Fitting a minibinder to a BLUF domain protein

A histidine near the end of the target's chain sat beneath the binder's sheet, with a leucine-lined helix to one side and a proline-bearing tail just beyond. The target was a BLUF domain-containing protein from a Comamonadaceae bacterium, and the binder was an 82-residue miniprotein. Nothing was measured at the bench: every structure and effect here came from a structure prediction model.

Target sequence: MIRIIYASTSAEPIMPSLRDILLAADAKNQRLGITGALCHLNGEFVQYLEGPTFAVEDLFKLIAKDPRHTDVKLIERVKIETRYFSRWAMALVTWNDQTKAIFRAFTKSEDLDVHRLDEKSAADFFEALARSDNWHEVPKTSTGAS

Starting binder: SNDKIEILTPKRDEETGFSLLIVKVSPKRAKRVEERLKELLESRGIDLKINYDDVNRWLVVFFRTKDPSILKDIEDLIKSLN

Co-folded model of the target and the binder:
Amino acid sequence: MIRIIYASTSAEPIMPSLRDILLAADAKNQRLGITGALCHLNGEFVQYLEGPTFAVEDLFKLIAKDPRHTDVKLIERVKIETRYFSRWAMALVTWNDQTKAIFRAFTKSEDLDVHRLDEKSAADFFEALARSDNWHEVPKTSTGAS
Amino acid sequence: SNDKIEILTPKRDEETGFSLLIVKVSPKRAKRVEERLKELLESRGIDLKINYDDVNRWLVVFFRTKDPSILKDIEDLIKSLN
Repeated sequence: MIRIIYASTSAEPIMPSLRDILLAADAKNQRLGITGALCHLNGEFVQYLEGPTFAVEDLFKLIAKDPRHTDVKLIERVKIETRYFSRWAMALVTWNDQTKAIFRAFTKSEDLDVHRLDEKSAADFFEALARSDNWHEVPKTSTGAS
Repeated sequence: SNDKIEILTPKRDEETGFSLLIVKVSPKRAKRVEERLKELLESRGIDLKINYDDVNRWLVVFFRTKDPSILKDIEDLIKSLN
């Protein structure tokens, strides 16, 4: 398996773009065995993707061509053995007192600026979020499994 | 001006029933809006996930339904709260 963390800038109004990205990711990620999280702040996106190497790499190629965002920058691409978001096809980071405190701890700054996430801090930030209850997940689509 | 509740037309994926609603709303009004949305959806047997993002000032709501009429009812509810 692989994980990819990348940043980008929204090219469109944020609320329509975010809605459409999350709806598209729900259907596609479940089919491809991809899990992850999306973070938005001040018109900037940071996304964490994990899953089968081929599926994640192909999804990232499609994302890099998507006109709904610009300035796609790869933060991290590494082989992994275990998932952080194993039960979440799509998660949205919710900014509250706890998630802000987690972000500030890993970026060592009072400023909420996603550009402060780098190769060293980004994976640890998402791991801490995955352990918390302060983000959104897509409700399950399958029968019988939680 | 900051007290206005703004909603995009909710979208539902026809195949999966997955639905997303994003409501821009002030911290002062967010809890009341959340309560009204829970009343509406739960009364229709729809389980939802809902949280408030106090930086972006969003209520973000995920649910699944086969009932396409719920989207119109949500829009009407939000309009009535302004």

That histidine was H136. At the start, the binder's first two strands lay against the target's helix from M15 to L23, its third and fourth strands covered H136, and the loop between them reached the target's H40 and W95. A script chose the replacements, and each mutant was compared with the template, meaning the best design up to that point.

The first mutant was K11->E. Binder K11, on the first strand, leaned on the target's R19 and L23 and formed a salt bridge with D20, despite sharing R19's positive charge. As I read the prediction, this was a non-event for binding, and the template stayed. The glutamate paired with R19 instead, while binder T9 and N56 lost hydrogen bonds. One salt bridge had apparently been traded for another.

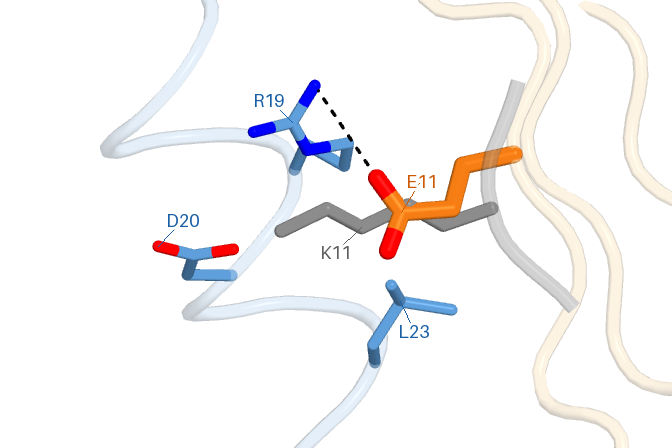
K11->E beside target R19, D20 and L23, with the old side chain gray, the new one orange and the target's residues blue. In every panel, a dashed line is a polar contact in that particular model; only those that persist from model to model count as bonds in the text.

F62->Y added a hydroxyl to a ring on the binder's fourth strand that rested among the target's L22, H136 and P139. In predicted binding, the advantage went to the template by a wide margin. The model could not place the mutant reliably, so there were no contacts to read. Perhaps the space was too tight for a longer ring.

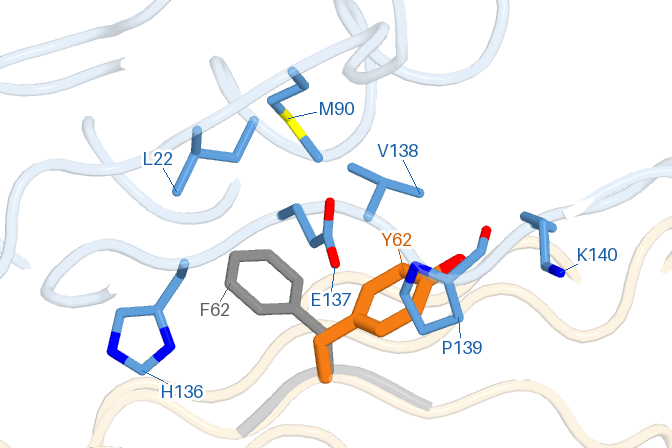
F62->Y, overlaid on the template's pose, among target L22, H136 and P139.

F62->S removed that same ring from between the target's L22, H136 and P139. With it applied, the modelled interface strengthened, and this mutant became the template. The serine hydrogen-bonded to H136 and the binder shifted, bringing its F18 onto the target's E137, its L20 onto H136 and its K49 onto D133, while its T9 lost a hydrogen bond to R19. Taken with the tyrosine, this suggested that a small side chain let the sheet settle better over the histidine.

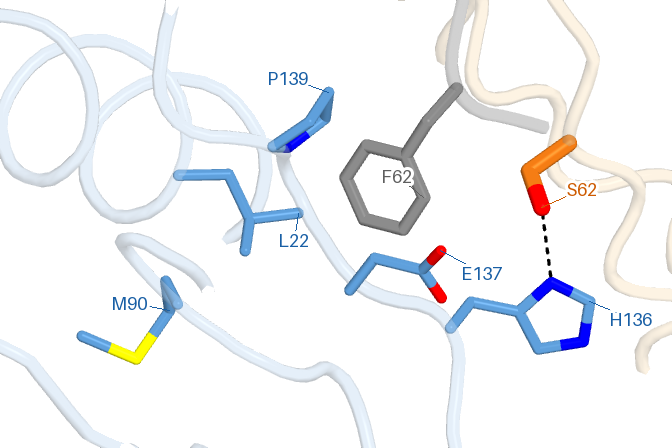
F62->S with target L22, H136, E137 and P139.

F18->H altered a second-strand ring that now lay along the target's E137, V138 and P139. In the calculation, it appeared to compromise binding severely and was dropped. No dependable binding mode emerged. In this template, a smaller, more polar ring may have offered too little cover for that stretch of the tail.

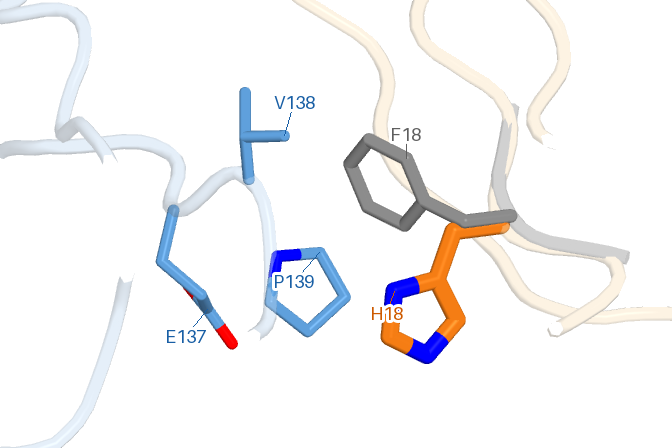
F18->H, overlaid on the template's pose, beside target E137, V138 and P139.

F18->W put a larger ring against the same three target residues. The model said it greatly strengthened the interface, and it became the template. The tryptophan kept contact with P139 and hydrogen-bonded to the backbone of E137. An indole offers both a broad face and an NH donor, which plausibly suited a proline next to an exposed backbone.

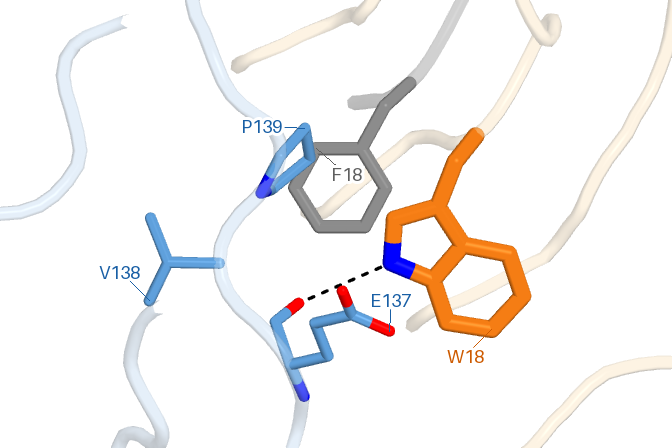
F18->W beside target E137, V138 and P139.

R12->Q/I22->P/V60->G came next. Binder R12 only grazed the target's tail, I22 touched its L18 and L92, and V60 met its T94 and H136. The set was expected to weaken the complex greatly and was not kept. The binder moved, with Q12 making no lasting contact, P22 meeting the target's M15, and G60 hardly reaching H136. Proline and glycine both tend to destabilize strands, though no single replacement could be blamed.

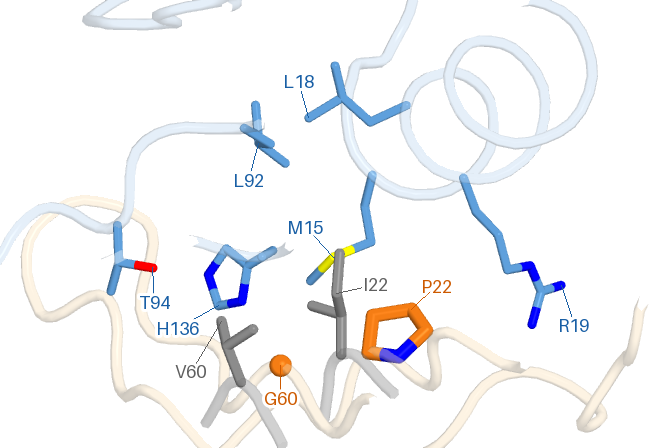
V60->G and I22->P with target M15, L18, L92, T94 and H136.

D13->W changed a first-strand aspartate that rested against the target's K140. To my eye, the prediction was a heavy loss for binding, and the template stood. The model found no convincing placement. A bulky ring may have fitted poorly where a short polar side chain had sat beside a lysine.

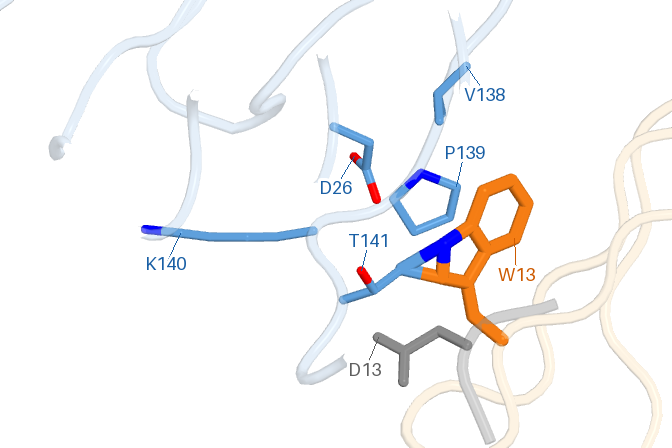
D13->W near target P139, K140 and T141.

In P10->E/K11->I/W18->H, binder P10 had no steady partner, K11 touched the target's P139, and W18 held P139 and the E137 backbone. Against the template, the predicted advantage went to the mutant, and all three replacements were carried forward. Binder E10 made a backbone hydrogen bond to the target's R19, I11 nestled among its L22, L23, V138 and P139, and H18 kept the bond to E137. Histidine had fared badly here earlier, so its value evidently depended on its neighbors. The isoleucine may have supplied the missing nonpolar cover, but the three were not tested separately.

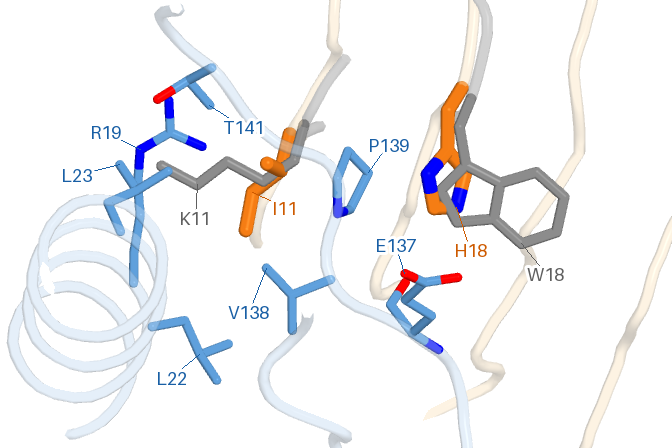
K11->I and W18->H with target L22, L23, E137, V138 and P139.

L8->N/E10->Q/K49->S involved binder L8, which touched the target's M15, E10, which bonded to its R19, and K49, which hydrogen-bonded to the backbone at D133 and W135. Once these were applied, the modelled grip weakened, so they were discarded. Binder N8 gained a bond to the M15 backbone and Q10 kept the one to R19, but S49 merely brushed H136, and binder H18 lost its bond to E137. Serine was probably too short to stand in for lysine, one possible cause among several.

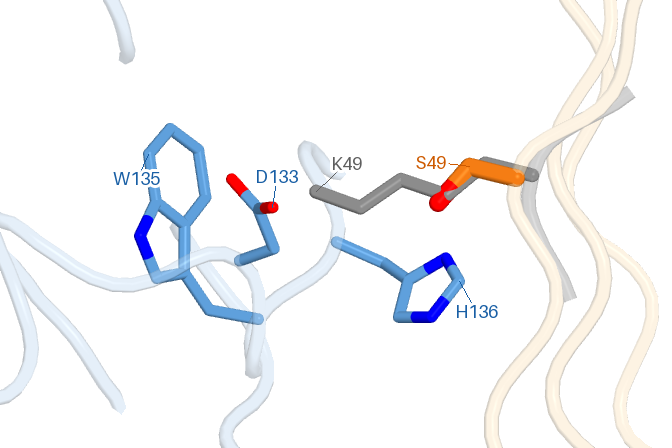
K49->S near target D133, W135 and H136.

R12->M/D13->N/S19->R changed two binder residues that only skimmed the target's tail, along with D13, which lay against its K140. By the calculation, the set appeared neutral, and the template was retained. Binder N13 hydrogen-bonded to the K140 backbone, while the other two stayed marginal. Binder L20 and I22 lost touch with H136 and L92, respectively, which may have offset the new bond.

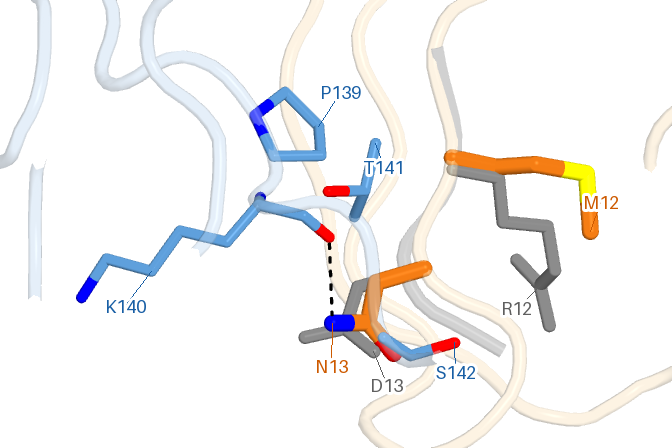
D13->N and R12->M near target P139, K140 and T141.

K49->E/V55->I/V61->A combined a charge reversal at the lysine holding the target's D133 and W135 backbone with changes at binder V55, which touched W95, and V61, which hardly reached H136. The model said the interface weakened, and the set was rejected. Binder I55 spread onto the target's L41, K100 and L112, and A61 remained peripheral, but E49 lost the backbone bonds. A carboxylate cannot donate to carbonyls as lysine can, and that may have outweighed the added contact.

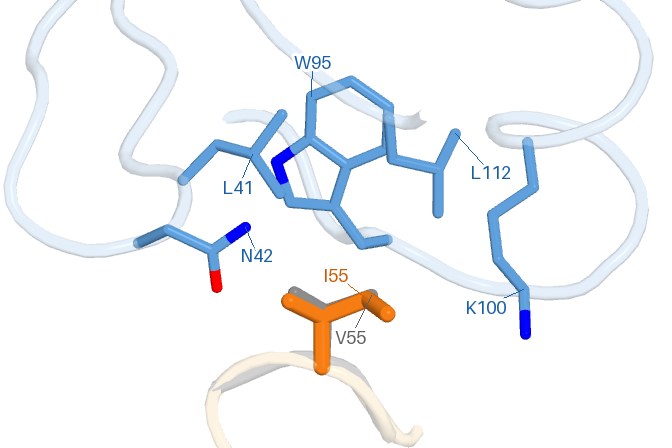
V55->I among target L41, W95, K100 and L112.

N56->D changed a binder loop residue that hydrogen-bonded to both the side chain and the backbone of the target's H40. It was expected to weaken the complex and was not adopted. Aspartate kept the side-chain bond but lost the backbone one, and binder L20 and I22 also lost contacts. The likely reason was that asparagine's amide can both donate and accept, whereas aspartate only accepts.

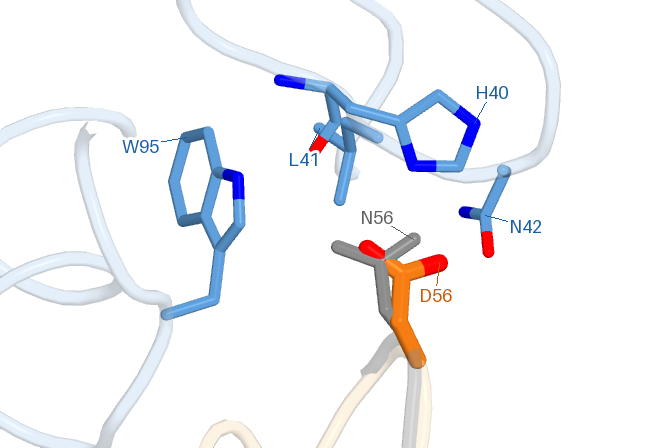
N56->D near target H40, L41 and N42.

K49->L/N51->D/S62->D changed three binder residues around the target's H136: K49 held the nearby backbone, while N51 and S62 bonded to the histidine. The way I saw the prediction, this was a loss for binding, leaving the template in place. Both aspartates still bonded to H136, but L49 could only lie against it, and binder H18 lost its bond to E137. Losing the lysine's hydrogen bonds was again a plausible cause, as was placing two acids close together.

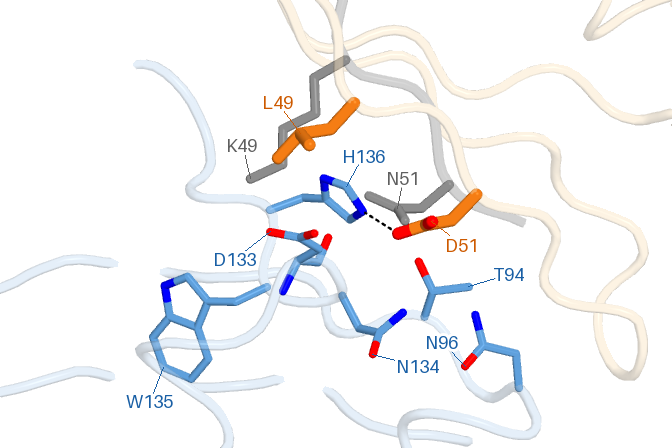
N51->D and K49->L with target T94, D133, W135 and H136.

In L8->K/S19->M/V60->I, binder L8 touched the target's M15, S19 skimmed its P139, and V60 met T94 and H136. The computed comparison favored the template by far. Each new residue kept the old partners, although binder I11 lost the target's V138 and H18 lost its bond to E137. Those changes did not fully explain so large a drop.

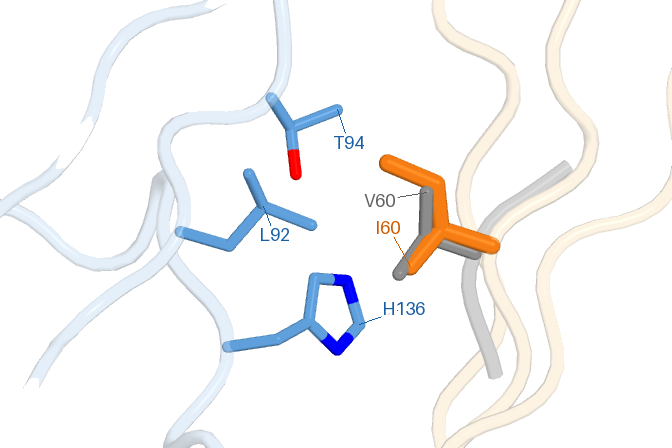
V60->I beside target L92, T94 and H136.

I11->V/I22->K/V61->M altered binder I11, wedged between the target's helix and tail, I22, which touched its M15 and L92, and the peripheral V61. With these applied, modelled binding weakened sharply, and they were set aside. Neither V11 nor K22 held a lasting contact, M61 added little, and binder L8 came away from M15. Trimming one nonpolar anchor while charging another probably loosened this side, though their shares could not be separated.

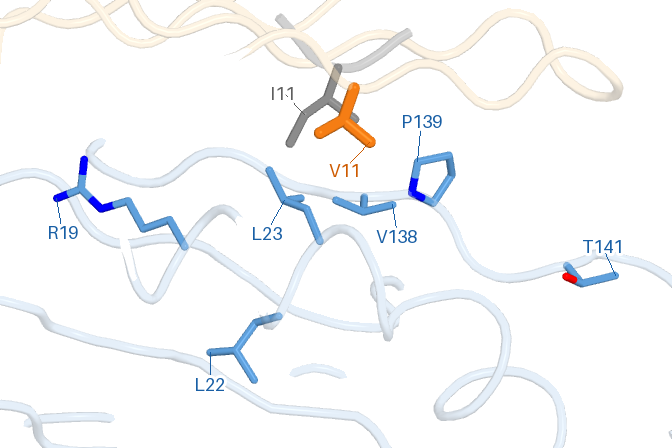
I11->V with target L22, L23, V138 and P139.

D53->W replaced a third-strand residue that lay against the target's T94 and W95 and hydrogen-bonded to the W95 backbone. In the calculation, it appeared to damage binding badly, and the template remained. The model could not settle on a binding mode. Tryptophan likely gave up the aspartate's bond and crowded a close approach between the chains.

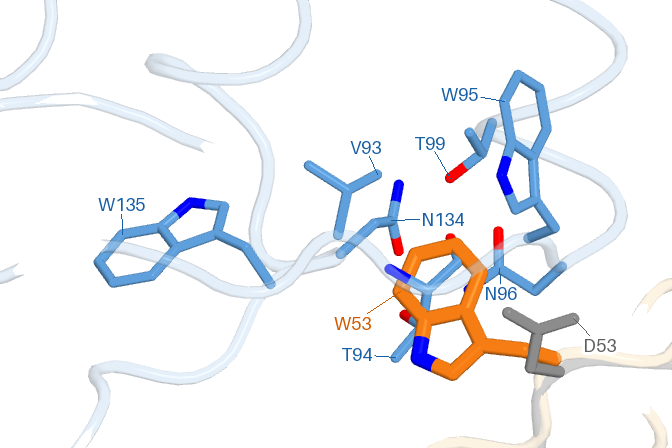
D53->W, overlaid on the template's pose, near target T94, W95 and N96.

I11->F put a ring where the binder's isoleucine met the target's L22, L23, V138 and P139. The model said the interface stayed about as strong, so isoleucine was kept. Phenylalanine retained those partners except L23, and binder L20 picked up V138. The patch seemed to accept either large nonpolar shape.

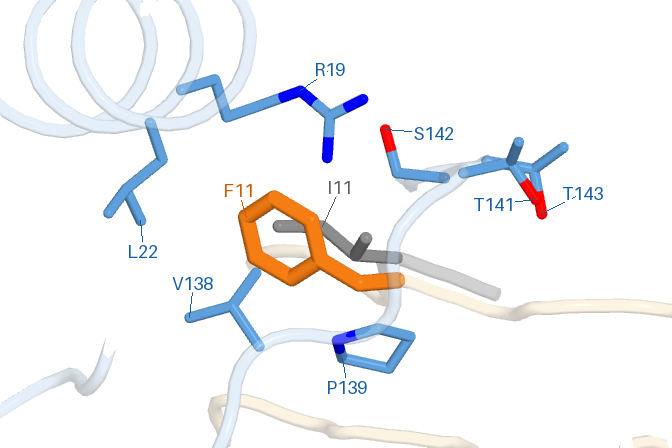
I11->F with target L22, V138 and P139.

The best design overall carried P10->E/K11->I/F18->H/F62->S, having reached histidine at position 18 by way of tryptophan. It was predicted to bind far better than the start, with a confidently modelled interface.

Final binder: SNDKIEILTEIRDEETGHSLLIVKVSPKRAKRVEERLKELLESRGIDLKINYDDVNRWLVVSFRTKDPSILKDIEDLIKSLN

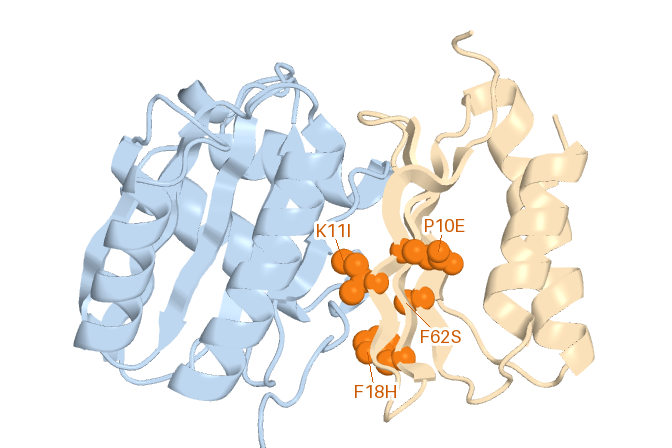
The final complex, with the target pale blue, the binder pale orange and the side chains that differ from the start as orange spheres.

Around the target's H136, the predictions favored a small polar serine at binder position 62 over an aromatic ring, with N51 also bonding to the histidine and L20 and V60 lying against it. Along the target's tail, they favored a ring at binder 18 able to hydrogen-bond to the E137 backbone: tryptophan helped on its own, while histidine served only alongside E10 and I11. Isoleucine or phenylalanine at binder 11 bridged the target's helix and tail, and nonpolar L8 and I22 covered the target's M15.

The remaining anchors were polar. The predictions favored keeping binder D53 at the target's W95 backbone and N56 at its H40. Binder K49, at the D133 and W135 backbone, also looked worth keeping, since every mutant that replaced it scored worse, though always with other changes. They argued against tyrosine at binder 62, tryptophan at 13 or 53 and aspartate at 56, and, less certainly, against proline or lysine at 22 and glycine at 60.